Designing a minibinder against the Thermicanus HPr protein

The target is an HPr family phosphocarrier protein from Thermicanus.

Target sequence: MVHQKEITVDRPLGSNDIATIVSVSNEFQSEIHIRKENKQVNLKSHLGVYSLRLAKNDEVTIICHGPDSEVALNTVVRYFMDEKPLSYSRKQ

Starting binder sequence: DEILDELLRDVFDDLEDADDPDEIREYVEIFVELVDDYSEENGVDDREVRRVFRELERYLASR

This is the structural model for those sequences.
Amino acid sequence: MVHQKEITVDRPLGSNDIATIVSVSNEFQSEIHIRKENKQVNLKSHLGVYSLRLAKNDEVTIICHGPDSEVALNTVVRYFMDEKPLSYSRKQ
Amino acid sequence: DEILDELLRDVFDDLEDADDPDEIREYVEIFVELVDDYSEENGVDDREVRRVFRELERYLASR
Repeated sequence: MVHQKEITVDRPLGSNDIATIVSVSNEFQSEIHIRKENKQVNLKSHLGVYSLRLAKNDEVTIICHGPDSEVALNTVVRYFMDEKPLSYSRKQ
Repeated sequence: DEILDELLRDVFDDLEDADDPDEIREYVEIFVELVDDYSEENGVDDREVRRVFRELERYLASR
């Protein structure tokens, strides 16, 4: 199954935000990609996501392909919008 | 640091698929920037940062 959505990045994203987005993405079985302009990268890759240089007001498309694609999409998009969720991951 | 170890694993996975020297250089530069940004935000010990960079250097020398 494929679910995708075009969103606008609604807040600034620092390195901890990227780590959280990647960590959350890895919880799902689906392949998850993010596309900005002509560049598409794996949302499960720290380097890939960082390389997009995502900034507030960037328009991106999140693309989920797999058995849990709907839940994955609905969960991941929240981390690009508004205030970041409280489930922010912290590891030493 | 668990996050830094995850970043190392991720860059190794990305580099494993990279054959172009320019692409490899780009991934390394991005990795260095990301580690620096993360380390500043989280106050990571310089020795831990140096360990991570040394491991990447060793990986690149071995491939």

All structures and binding outcomes here are computed predictions, not measurements.

The first candidate makes the mutations D1M and D10E in the starting binder. Asp1 has no lasting contact with the target, while Asp10, on helix 1, rests against target His46 and hydrogen-bonds to it. Computed binding goes up sharply, and this becomes the baseline, the design on which further mutations are made. Met1 stays uninvolved, but Glu10 lies along target Ser45, His46 and Leu47, adding hydrogen bonds to Ser45 and to the backbone of the other two. The extra methylene probably brings the carboxylate within reach of these donors.

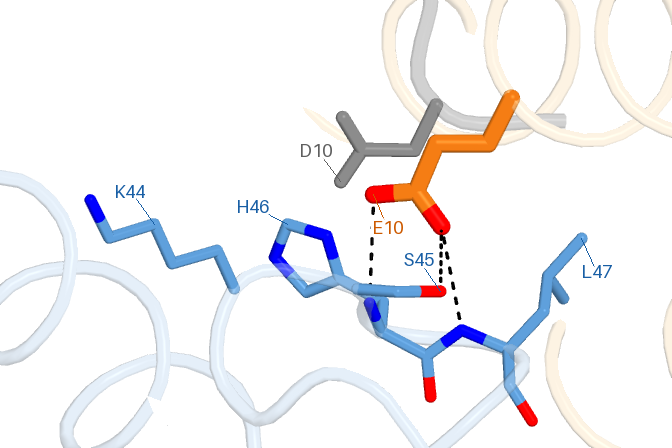
D10E beside target Ser45, His46 and Leu47, with the old side chain gray, the new one orange and target residues blue. Only one of the repeated predictions is pictured each time, with dashes for its possible hydrogen bonds; the discussion ignores those that don't recur across predictions.

Next come F31V and Y38N on helix 2, where Phe31 touches target Leu47 and Tyr38 touches target Ser15. The candidate scores far below the baseline and is dropped. It has no reliable placement on the target, so new contacts cannot be read. Shrinking both aromatic side chains plausibly removes packing that supports the interface or the binder's own fold.

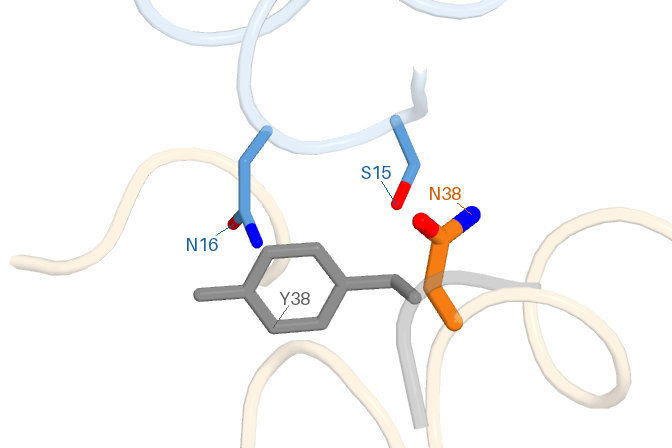
Y38N laid onto the baseline pose, near target Ser15 and Asn16.

L34K and E41F also alter helix 2. Leu34 sits against target His46, Leu47 and Tyr50, while Glu41 touches target Gly14 and hydrogen-bonds to Ser15 and Asn16. Predicted binding is much weaker, and the bound arrangement is uncertain. Either mutation could be responsible: lysine brings charge to a largely nonpolar patch, and phenylalanine cannot replace a carboxylate's hydrogen bonds.

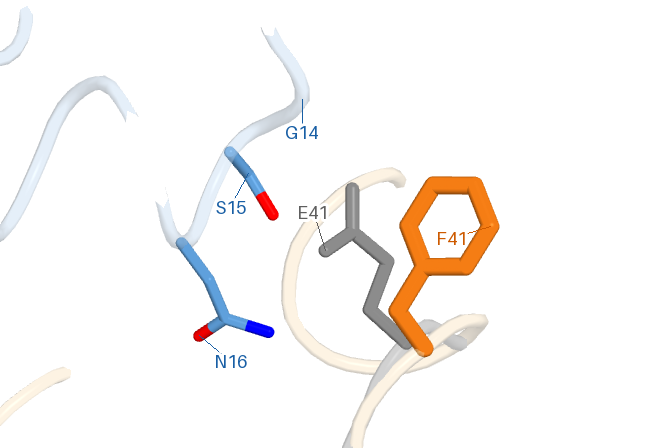
E41F laid onto the baseline pose, near target Gly14, Ser15 and Asn16.

Now consider E6I with D37E. Glu6, on helix 1, only grazes target His46, and Asp37, on helix 2, touches and hydrogen-bonds to target Tyr50. This candidate scores above the baseline and replaces it. Ile6 remains peripheral, whereas Glu37 keeps the Tyr50 bond and reaches target Ser15, bonding to its backbone as binder Glu41 stops doing so. Binder Leu34 now touches Ser15 too. Bridging Ser15 and Tyr50 with a longer acid is the likelier source of the gain.

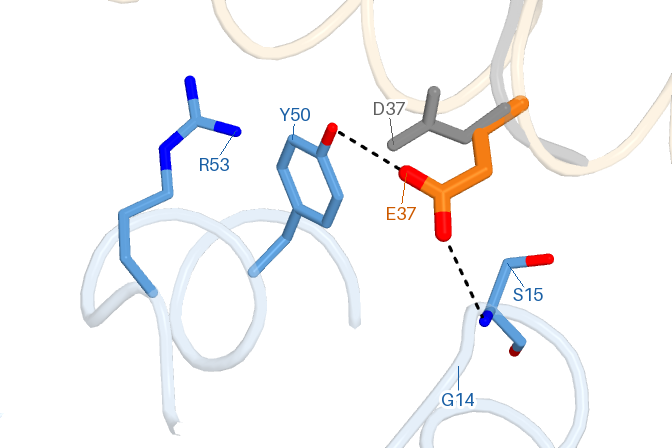
D37E with target Ser15, Tyr50 and Arg53.

L34Y and E37S change the leucine lying against target Ser15, His46, Leu47 and Tyr50, along with that bridging glutamate. Computed binding is essentially unchanged, and the baseline stays. Tyr34 keeps the leucine's partners, reaches target Ile18 and bonds to the Ser15 backbone, while Ser37 bonds to Ser15 but not Tyr50. Binder Glu33 gains a hydrogen bond to Tyr50. The larger ring may compensate for the lost bridge.

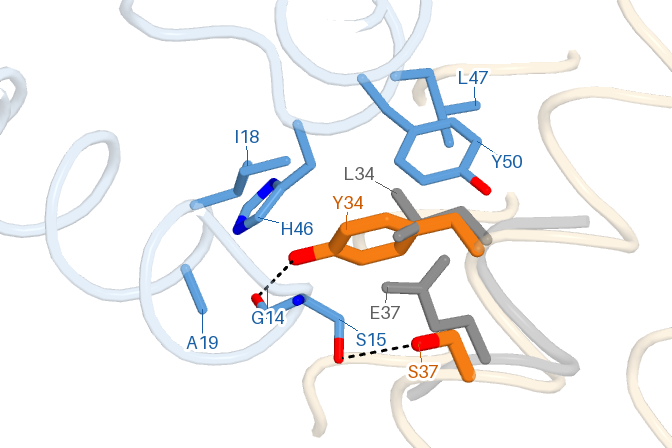
L34Y and E37S with target Ser15, Ile18, His46, Leu47 and Tyr50.

Another candidate combines V11A, L34D and N42Q. Val11 touches target Leu47, Leu34 fills the patch between target Ser15 and Tyr50, and Asn42 hydrogen-bonds to target Asn16. Computed binding goes down steeply, with no dependable model of the complex. Asp34 is a natural suspect, since burying a carboxylate strips away its water, but the other mutations may contribute.

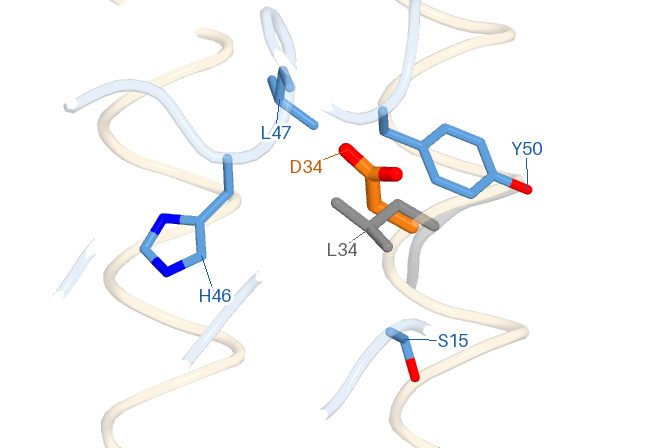
L34D laid onto the baseline pose, among target Ser15, His46, Leu47 and Tyr50.

With I6T and F31K, the binder gives up an isoleucine that brushes target His46 and a ring that rests on target Leu47. The result scores far below the baseline, and its position on the target is unresolved. Because position 6 is peripheral, the likelier cause is a charged lysine where Leu47 had a hydrophobic partner.

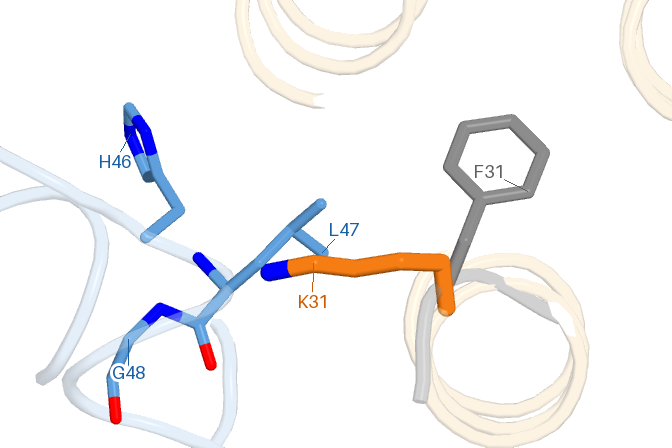
F31K laid onto the baseline pose, near target His46, Leu47 and Gly48.

E10L, Y38P and N42D arrive together. Glu10 bonds to the target backbone at His46 and Leu47, Tyr38 touches target Ser15, and Asn42 bonds to target Asn16. Predicted binding is far weaker, and no trustworthy pose emerges. Leucine's side chain cannot accept hydrogen bonds, and proline tends to disrupt helices, so either could explain the loss, even before considering the new charge at 42.

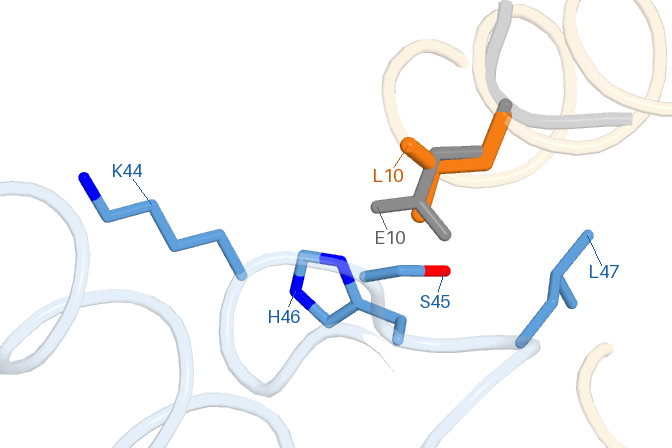
E10L laid onto the baseline pose, beside target Ser45, His46 and Leu47.

The next set is I3M, E10D and E33L. Ile3 touches target His46, Glu10 grips target Ser45 through Leu47, and Glu33 lies against target Tyr50 while forming a salt bridge with Arg53. Computed binding goes down a long way. Met3 only skims target Ala19 and His46, Asp10 bonds to His46 alone, and Leu33 keeps Tyr50 but loses the salt bridge. The shorter reach at 10 and the missing charge at 33 are both plausible causes.

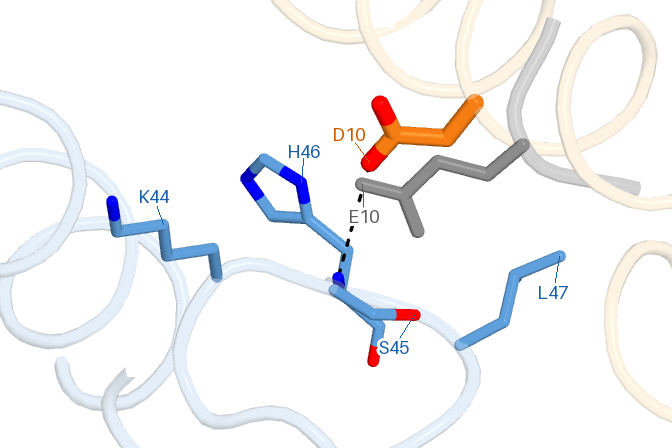
E10D beside target Ser45, His46 and Leu47.

L7K, E10V and F31L affect Leu7, which touches target His46, the backbone-bonding Glu10, and Phe31, which touches target Leu47. This candidate scores far below the baseline and cannot be placed with confidence. Valine lacks glutamate's reach and hydrogen-bond acceptors, which probably matters, although its effect cannot be separated from the other two.

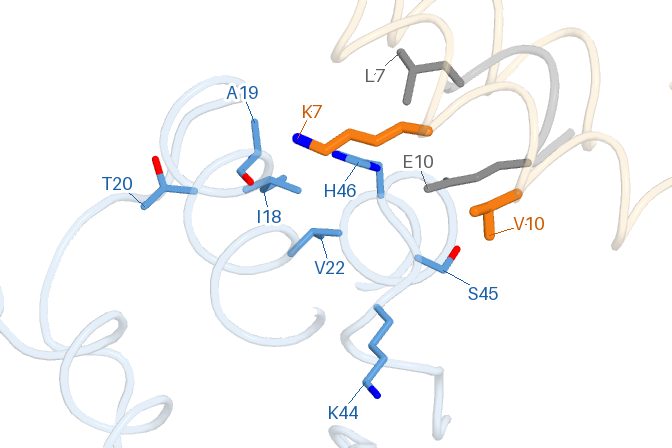
E10V and L7K laid onto the baseline pose, near target Ile18, Ala19, Ser45 and His46.

Now take I3M, L34F and D36T. Ile3 rests on target His46, Leu34 meets target Ser15, His46, Leu47 and Tyr50, and Asp36 has no persistent target contact. Predicted binding is stronger, and all three mutations join the baseline. Phe34 keeps the leucine's partners and adds target Ile18, Met3 retains His46, and Thr36 remains outside the interface. Elsewhere, binder Leu7 gains contact with target Leu47, binder Ile30 with target Tyr50, and the backbone of binder Tyr38 bonds to target Ser15. Fuller packing by the ring is the likely benefit, consistent with tyrosine reaching Ile18 earlier, though no candidate isolates it.

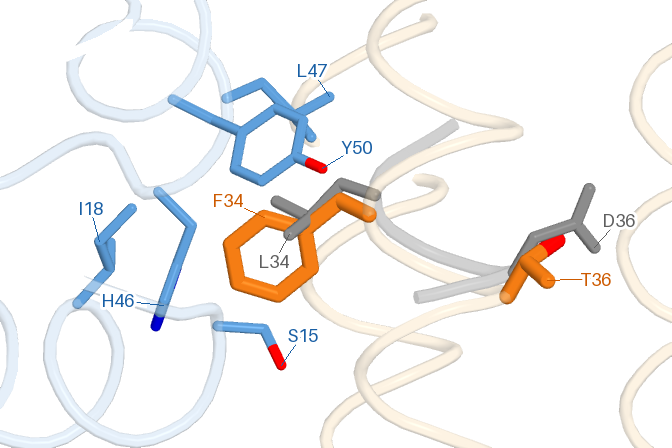
L34F and D36T with target Ser15, Ile18, His46, Leu47 and Tyr50.

F31Y adds a hydroxyl to the ring touching target Leu47, and N42T replaces the amide bonded to target Asn16. Computed binding goes down sharply. Tyr31 still meets Leu47, but binder Glu10 and Val11 no longer pack against it, and Thr42 hardly reaches Asn16. The hydroxyl may disturb the fit around Leu47, and the lost Asn16 bond may also be costly.

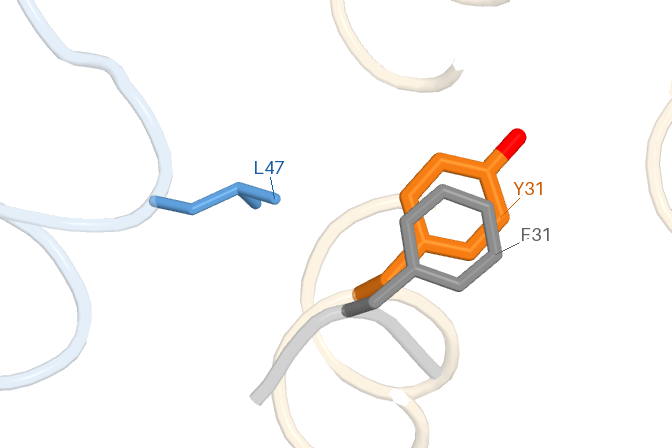
F31Y next to target Leu47.

E10H, F34R and E41T replace the glutamate along target Ser45 through Leu47, the ring reaching target Ile18, and a glutamate bonded to target Asn16. Predicted binding is much weaker, with no reliable structure to inspect. Arginine probably suits the nonpolar patch poorly, echoing the candidates with lysine or aspartate at 34, but losing both carboxylates could matter as much.

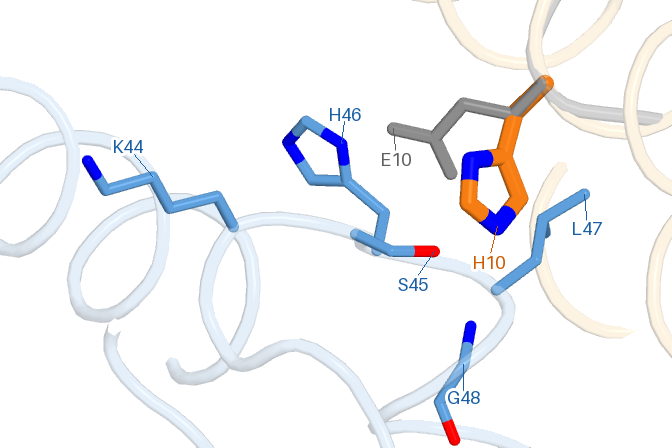
E10H laid onto the baseline pose, beside target Ser45, His46 and Leu47.

E10D and E37D each remove a methylene while keeping the charge. Glu10 bonds to target Ser45, His46 and Leu47, and Glu37 links target Ser15 with Tyr50. The pair scores far below the baseline. Asp10 still bonds to His46 and touches Leu47 but loses the Ser45 and backbone bonds, and Asp37 holds only Tyr50. Binder Glu41 gains bonds to the target backbone at Ser15 and Asn16, apparently too little to compensate. Side-chain length evidently matters at one or both positions.

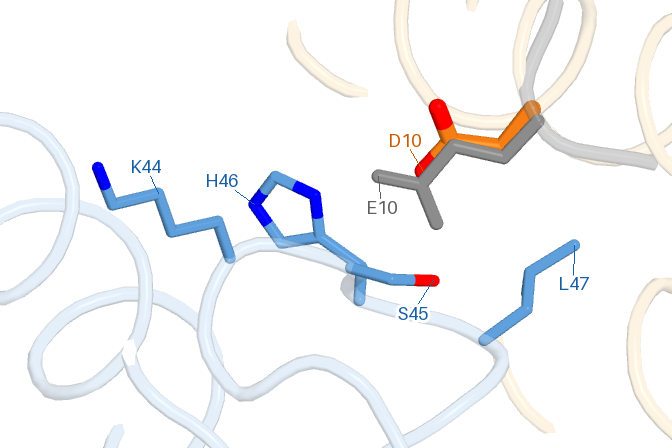
E10D with target Lys44, Ser45, His46 and Leu47.

In I30G with N42D, the old isoleucine covers target Leu47, Tyr50 and Ser51, and the asparagine bonds to target Asn16. Computed binding goes down heavily. Gly30 and Asp42 make only marginal contact, binder Glu10 and Val11 stop packing against Leu47, and binder Glu37 loses its Tyr50 bond, although binder Tyr27 now meets Leu47. Glycine probably leaves a gap and loosens the helix, while aspartate lacks asparagine's side-chain donor.

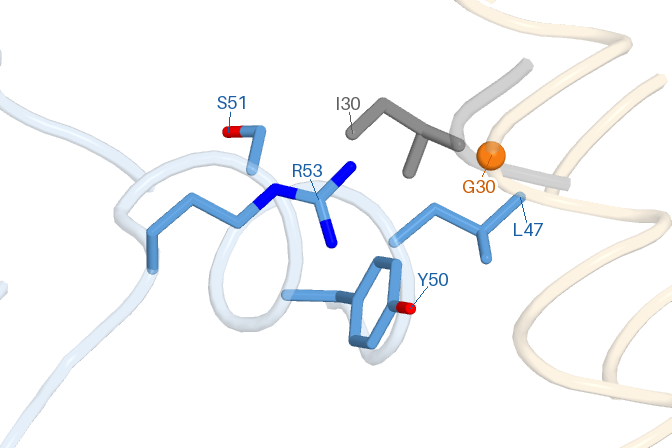
I30G with target Leu47, Tyr50, Ser51 and Arg53.

L7I, E33D and E37L change the leucine on target His46 and Leu47, the glutamate paired with target Arg53, and the glutamate spanning target Ser15 and Tyr50. Predicted binding is weaker. Ile7 and Asp33 preserve their partners, including the salt bridge, but Leu37 merely touches Ser15. Binder Glu10 also loses its bond to target Ser45, and neither it nor binder Val11 packs against Leu47. The missing hydrogen bonds at 37 and a looser helix 1 fit may share the blame.

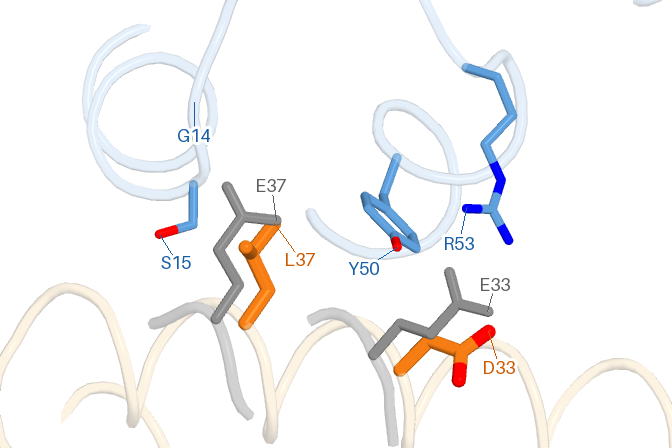
E37L and E33D with target Ser15, Tyr50 and Arg53.

The best design overall carries D1M, I3M, E6I, D10E, L34F, D36T and D37E. Its predicted binding is far stronger than that of the starting binder, and its interface is modelled with confidence.

Final binder sequence: MEMLDILLREVFDDLEDADDPDEIREYVEIFVEFVTEYSEENGVDDREVRRVFRELERYLASR

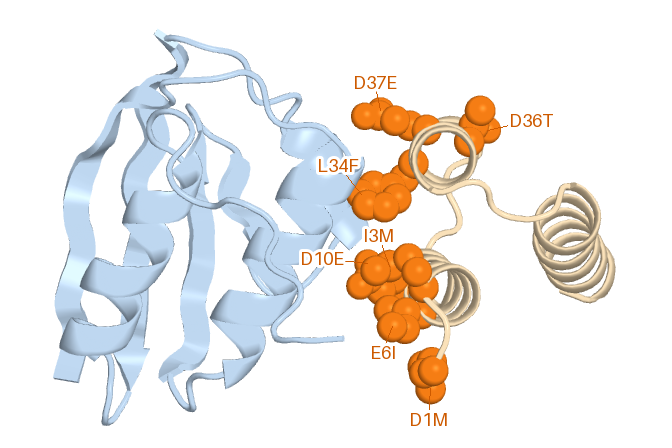
The whole final complex, with the target pale blue, the binder pale orange and side chains that differ from the start as orange spheres.

The predictions favor a binder that covers target His46, Leu47 and Tyr50 with hydrophobic side chains. Binder Met3, Leu7 and Val11 supply these from helix 1, and Ile30, Phe31 and Phe34 from helix 2, with the aromatic ring at 34 extending to target Ile18.

Around that core, they favor polar side chains with enough reach: glutamate at binder position 10 for target Ser45 and the His46 and Leu47 backbone, and glutamate at 37 to span target Ser15 and Tyr50. An acid at 33 pairs with target Arg53, binder Tyr38 rests on target Ser15, and binder Glu41 and Asn42 bond to target Asn16. Binder positions 1, 6 and 36 make little or no contact.

Because mutations came in groups, the cautions are inferences. The predictions argue against charge at 34, shortened acids or nonpolar residues at 10 and 37, replacement of Phe31 or Asn42, and glycine or proline on the binding face of helix 2.